Scientist: The target is the molybdopterin synthase sulfur carrier subunit from Candidatus Marsarchaeota group 2.

Target sequence: MKVTVRYFARLREMLGKSSDEFELEDSSTIMDLLNLLSTRYPNLKSAVFENDGKTLKKIYQVLVSGQHVSEPNRKLHDGDIVAILPPVAGG

Starting binder: DPEDESLLDLVQFLSDGVQKRAKNLPKSDKNIQKAISLLKTRKKYVVAAFKKGDKKLFKKRLTKFLKAFKAFSKLVN

Modelled complex:
Amino acid sequence: MKVTVRYFARLREMLGKSSDEFELEDSSTIMDLLNLLSTRYPNLKSAVFENDGKTLKKIYQVLVSGQHVSEPNRKLHDGDIVAILPPVAGG
Amino acid sequence: DPEDESLLDLVQFLSDGVQKRAKNLPKSDKNIQKAISLLKTRKKYVVAAFKKGDKKLFKKRLTKFLKAFKAFSKLVN
């Protein structure tokens, strides 16, 4: 299945891109995608993830196709758009 | 203002998601329609503050937009 990841603000600056597209196994979860991101982008791993490299720091939120998701074991579907929301920060 | 431009892009992305989700929501539900209308209004306020270059107002209105989006998301879950 194909999943799109959108990056905003600090994350876009760190990665130098506004989006990625990934081909995932049909049973993949949000946790699987987050682990892939942390493995592919070391600067993202150090900045956004807890020390385990698998869990987002609590100040970040995940949206899947426009809905907040609190469960990292939620399955993804073909055409899903995942956004990682940065914390609200002053400029 | 690269950070502010990226945050405006986030507002547009969320607004587009709301509009897409709204196609499958009951149009007779007044609470849902009021929430959608509020989001459209607050998006306009964020855009206006960005165009003025008023960073304080932009941040304040961005926070209000994001709160309305979270309320919408909870309402339609």

Colleague: The structures and outcomes here are all computed, so real binding may differ.

Scientist: Tell me if the binder mutation F13I compromises binding.

Colleague: Yes, predicted binding is compromised, so the starting design remains the template. F13, in the binder's first helix, lies against target R6, F8, I81 and A83. With isoleucine, the binder can't be placed reliably. That patch probably needs a broad ring more than a short, branched side chain.

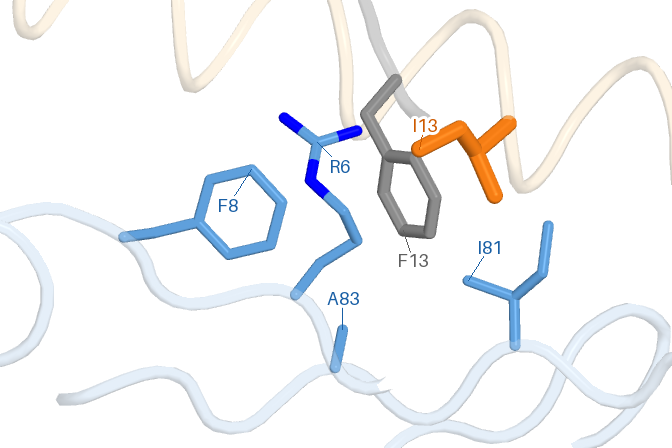
F13I near target R6, F8, I81 and A83, with the old side chain gray, the new one orange and target residues blue. In every panel, a dashed line is a polar contact in that particular model; the discussion ignores those that don't recur across predictions.

Scientist: Hypothetically, would L66I make this binder worse at binding the target or better?

Colleague: Neither, by prediction, and the template keeps leucine. Both side chains reach target V88 from the third helix, though binder F69 loses touch with target H68. Either greasy shape seems acceptable beside that valine.

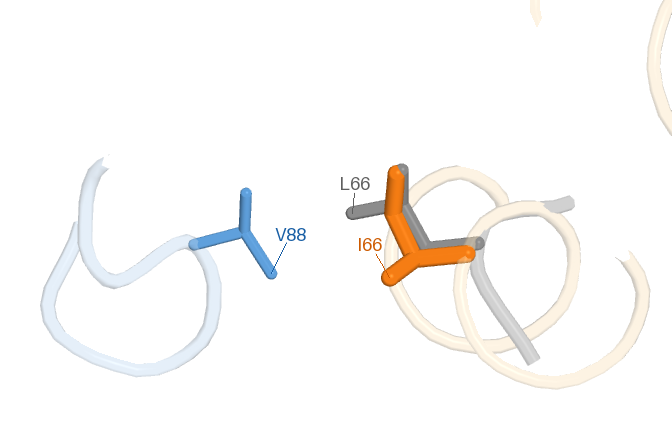
L66I beside target V88.

Scientist: Does F69H help or hurt?

Colleague: It's predicted to help, and becomes the template. Phenylalanine rests against target L63 and H68, while histidine only grazes those and G66. But farther along the binder, S73 gains a hydrogen bond to the target's H68 backbone and N77 meets target Q67. The smaller, polar ring may let the third helix settle against this loop.

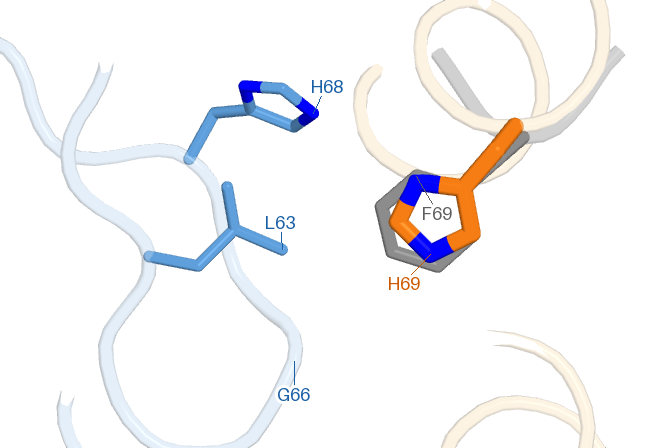
F69H with target L63, G66 and H68.

Scientist: Tell me if S6I/R21Y compromises binding.

Colleague: Yes, severely in the prediction, so both are dropped. In the first helix, S6 hydrogen-bonds to target R12 and the backbone of A9, and R21 brushes target Q67. The mutant has no dependable docking position. Losing the serine hydroxyl could explain that, but the tyrosine may contribute.

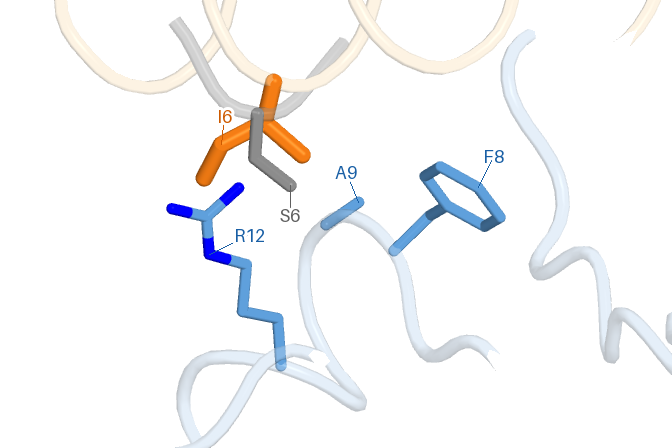
S6I near target F8, A9 and R12.

Scientist: Would D9E/L10S/H69F make binding worse or better?

Colleague: Much worse, as modelled, and the template stands. Binder D9 forms salt bridges with target R6 and R12, L10 covers target F8 and L85, and H69 reverts to the less favored ring. No convincing complex emerges. Serine probably leaves that hydrophobic surface poorly covered, though the mutations can't be separated.

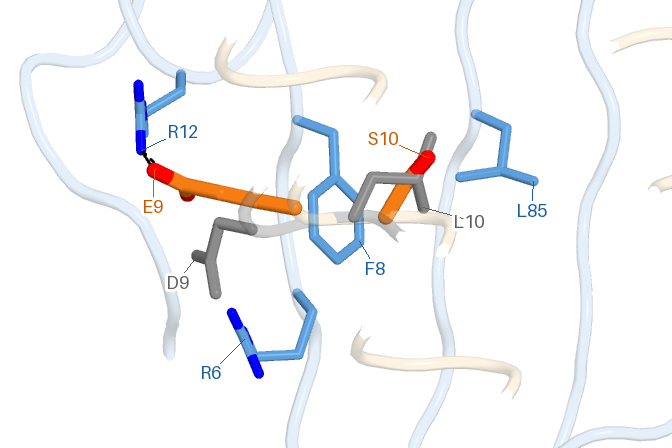
D9E and L10S near target R6, F8, R12 and L85.

Scientist: Does S6D/D9M/K70I help or hurt?

Colleague: It's expected to hurt, so none is kept. Binder D6 gains a salt bridge to target R12, but loses the A9 backbone bond and sits near the target's negatively charged E13. Methionine at 9 gives up the aspartate's salt bridges, while position 70 still touches target H68. Moving the acid looks like a poor trade.

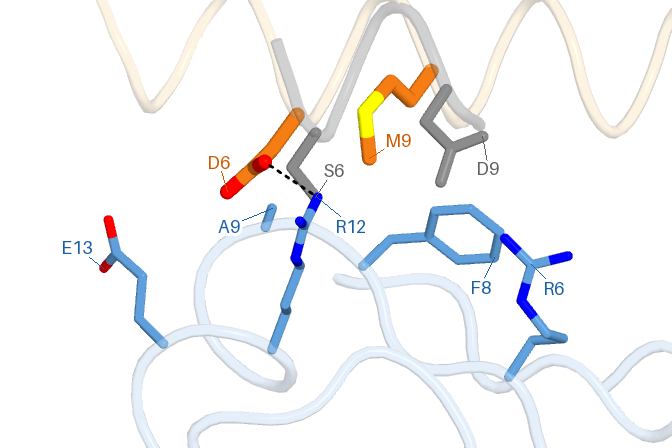
S6D and D9M among target R6, F8, A9, R12 and E13.

Scientist: Tell me if D9Y/F13I/T63V compromises binding.

Colleague: Yes, predicted binding falls sharply, with no trustworthy placement, and the set is discarded. Tyrosine removes the charge facing target R6 and R12, and F13I is already unfavorable alone. Binder T63 only skims target A89 in the template, so I suspect the first-helix changes more.

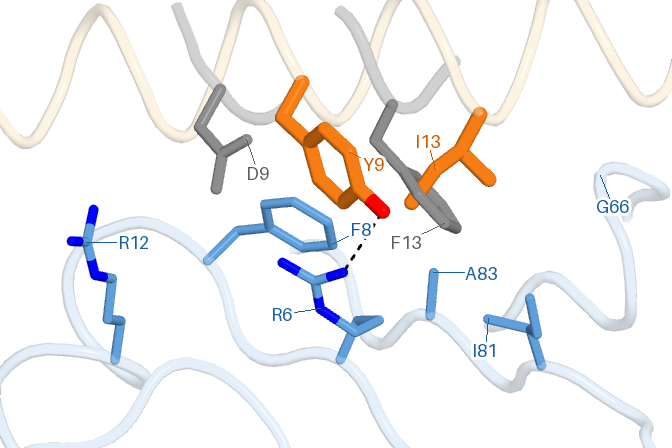
F13I and D9Y near target R6, F8, R12, I81 and A83.

Scientist: Hypothetically, would G17M/V76T make binding worse or better?

Colleague: Better, by prediction, and both join the template. Neither old residue holds a consistent contact with the target. Now M17 reaches from the first helix to target S65 and G66, and T76, late in the third, lightly meets target Q67. Binder R21 also leans on Q67, and H69 hydrogen-bonds to the target's G66 backbone. Methionine may fill empty space, and it generally suits a helix better than glycine, but the credit belongs to the pair.

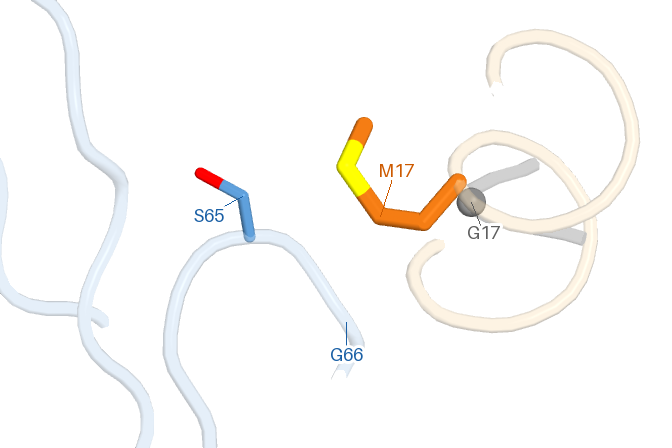
G17M beside target S65 and G66.

Scientist: Does D4N/L14I/S37K help or hurt?

Colleague: It helps in the prediction, and all three carry forward. Binder positions 4 and 37, in the first and second helices, make no lasting target contact before or after. Isoleucine at 14 sits firmly against target L63, which leucine only grazes, and binder H69 closes on L63 too. Snugger hydrophobic contact is a plausible reason, though I14 isn't isolated.

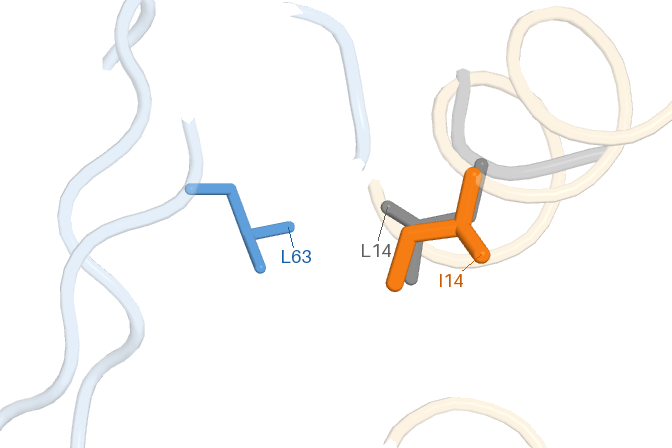
L14I beside target L63.

Scientist: Tell me if L10K/K59Q compromises binding.

Colleague: Yes, heavily, as computed, so neither stays. The binder no longer finds a reliable position. L10K puts a charge where leucine covers target F8 and L85, while K59Q alters only a glancing third-helix contact with target V88 and G91. As with serine, a polar group at 10 is the likelier problem.

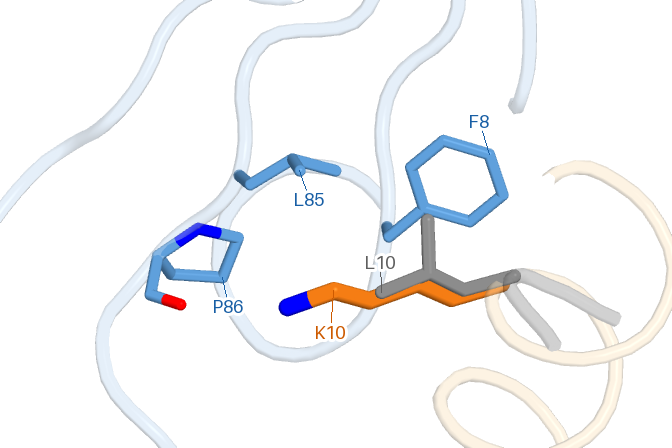
L10K near target F8, L85 and P86.

Scientist: Would D9E/T76R leave binding worse or better?

Colleague: Worse, in the prediction, and the template is unchanged. Glutamate keeps the aspartate's contact with target F8 and salt bridge to R12, but arginine loses the hydrogen bond T76 now makes to target Q67. Binder S6 also loses its bond to target R12, and F13 slips off target A83. The longer side chains may disturb the fit even with the salt bridge preserved.

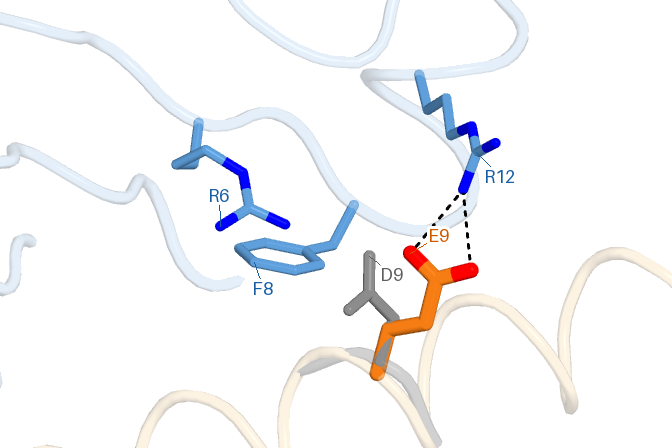
D9E with target R6, F8 and R12.

Scientist: Does S6L/R21T/S73Q help or hurt?

Colleague: It's predicted to hurt badly, and isn't kept. Leucine touches target A9 and R12 without serine's hydrogen bonds. Threonine at 21 leaves target Q67 and just brushes S65. Q73 still bonds to the target's H68 backbone, but the bonds from the binder's backbone there and from T76 to target Q67 disappear. Both helices seem to lose polar anchoring.

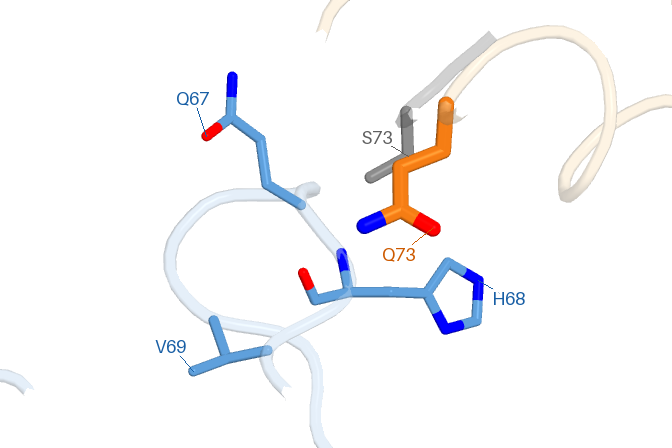
S73Q near target Q67, H68 and V69.

Scientist: Tell me if F13Y/T63I/K70A compromises binding.

Colleague: Yes, modelled binding weakens, so the template stays. Tyrosine keeps the ring's contacts and adds hydrogen bonds to the target backbone at G66 and I81, while binder position 63 remains peripheral. Alanine gives up K70's bond to target Q61 and most of its contact with H68. Binder S6 and H69 lose bonds too. Those losses may outweigh the gains, so tyrosine's own effect is unclear.

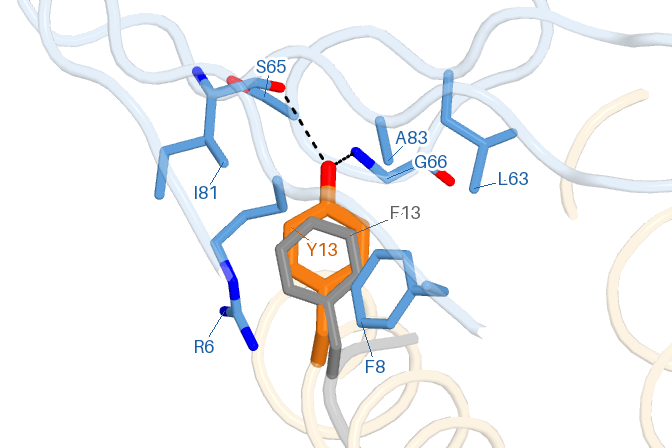
F13Y among target F8, G66, I81 and A83.

Scientist: Hypothetically, would M17I/H69F make binding worse or better?

Colleague: Worse, as predicted, and both are dropped. Isoleucine touches target G66 but no longer S65. Phenylalanine contacts target L63 and H68, yet can't make histidine's hydrogen bonds to G66 and H68. Despite some gains elsewhere, binder I14 leaves target L63 and R21 leaves Q67. That fits the earlier preference for histidine.

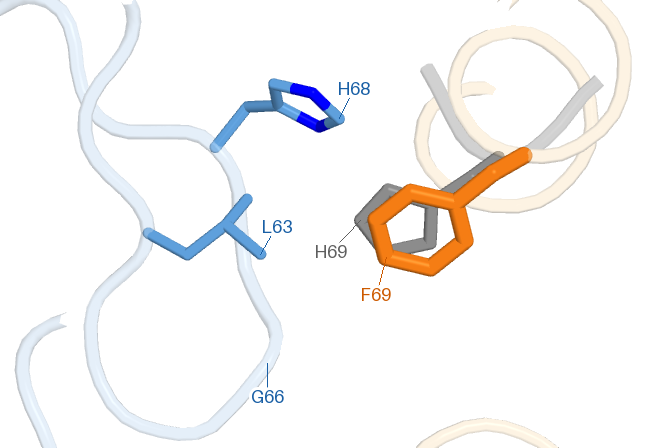
H69F with target L63, G66 and H68.

Scientist: Does H69I/K70R help or hurt?

Colleague: It hurts greatly in the prediction, so neither is adopted. Arginine preserves lysine's contacts with target Q61 and H68. Isoleucine loses histidine's hydrogen bonds and only skims target L63 and G66. Binder R21 gains a bond to target Q67, but S6 and T76 lose bonds. Position 69 is the likelier cause, again suggesting that hydrophobicity isn't enough there.

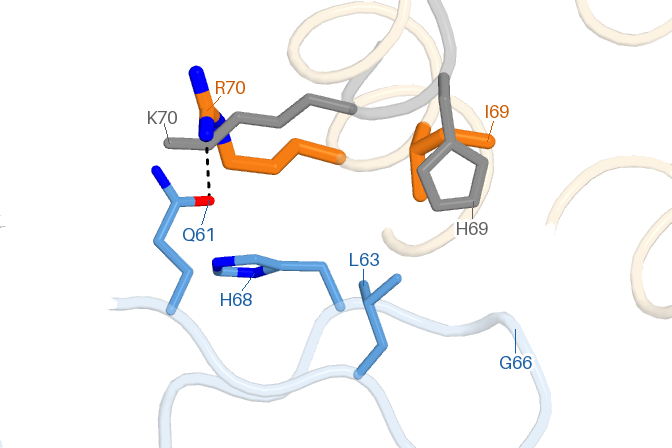
H69I and K70R near target Q61, L63, G66 and H68.

Scientist: Tell me if S73A compromises binding.

Colleague: Yes, the predicted loss is large, and serine stays. Alanine still touches target H68, but the hydrogen bonds to its backbone and to Q67 vanish. Binder K70 also leaves H68, and T76 loses its bond to Q67. Since only a hydroxyl is removed, that group appears to hold this stretch of helix against the target loop.

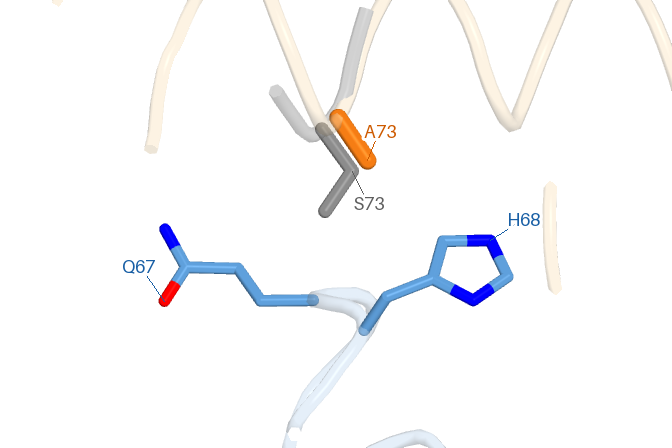
S73A beside target Q67 and H68.

Scientist: Would S6I/L10A make binding worse or better?

Colleague: Far worse, as computed, and the template holds. Isoleucine contacts target F8, A9 and E13 but forfeits serine's hydrogen bonds. Alanine keeps target F8 without reaching L85, and binder L7 comes away from target A9. New greasy contacts apparently can't make up for the lost hydroxyl and leucine's reach.

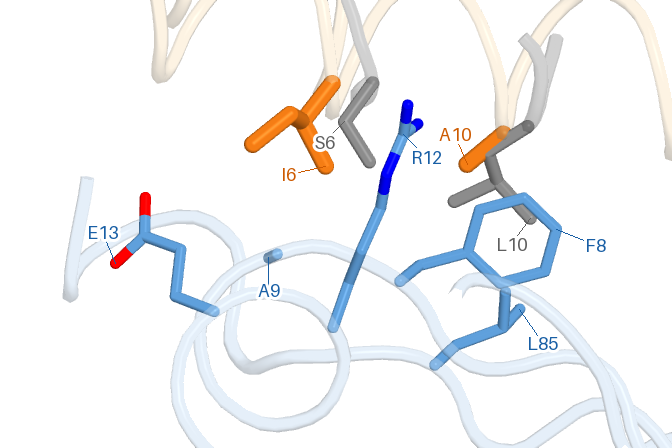
S6I and L10A among target F8, A9, R12, E13 and L85.

Scientist: Does D1S/F72Y help or hurt?

Colleague: It's expected to help, and this becomes the template. The binder's first residue has no persistent target contact either way, and both rings at 72, in the third helix, only brush target Q67. Binder N77, however, gains hydrogen bonds to target Q67 and the H68 backbone. Any benefit seems indirect, and the contacts don't show which mutation supplies it.

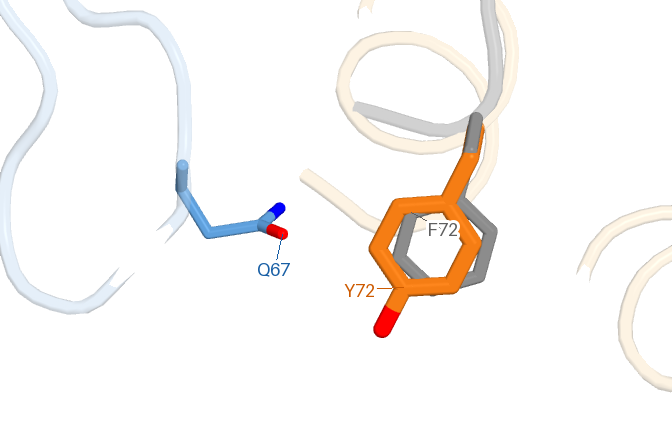
F72Y beside target Q67.

Scientist: Tell me if Y72R compromises binding.

Colleague: Yes, predicted binding drops steeply, so tyrosine stays. Arginine makes its own hydrogen bond to target Q67, but binder K70 loses its bond to target Q61, and the S73 backbone loses its bond to Q67. An aromatic ring here may support the helix's position in a way flexible arginine doesn't.

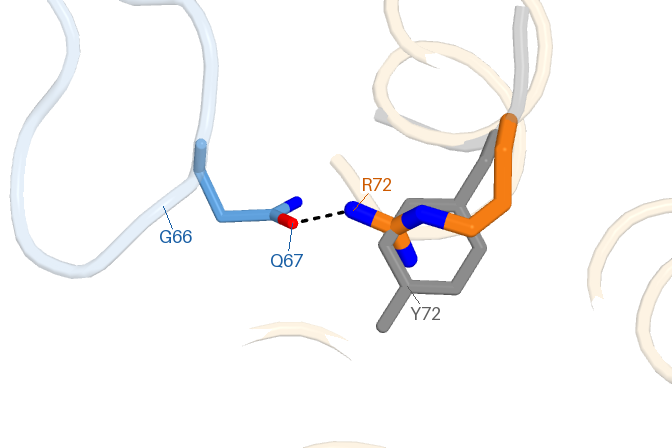
Y72R near target G66 and Q67.

Scientist: Which design is best overall?

Colleague: The template from the D1S/F72Y round, which also carries D4N, L14I, G17M, S37K, F69H and V76T. It's predicted to bind far better than the start, with a confidently modelled interface.

Final binder: SPENESLLDLVQFISDMVQKRAKNLPKSDKNIQKAIKLLKTRKKYVVAAFKKGDKKLFKKRLTKFLKAHKAYSKLTN

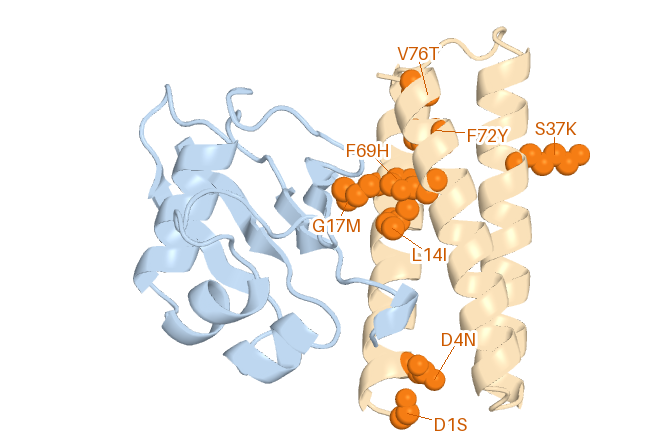
The final complex, with the target pale blue, the binder pale orange and side chains that differ from the start as orange spheres.

Scientist: What does this target want from a binder?

Colleague: The predictions favor a hydrophobic center with polar anchors on either side. On the binder's first helix, that means leucine at 10 and phenylalanine at 13 over target F8, I81, A83 and L85, isoleucine at 14 against L63, and methionine at 17 reaching S65 and G66. Binder S6 bonds to the target's A9 backbone, and D9 pairs with target R12.

On the third helix, leucine or isoleucine at 66 suits target V88. The target's G66–H68 loop and nearby Q61 favor hydrogen-bonding partners: binder H69, K70, S73, T76 and N77, with an aromatic ring at 72.

The predictions argue against removing the hydroxyl at binder 73, or the ring at 13 or 72, and against phenylalanine at 69. With less certainty, since those mutations come in groups, they also disfavor replacing S6 or D9, and small or polar residues at 10. A new hydrogen bond is no reason to keep a mutation that disrupts its neighbors' bonds.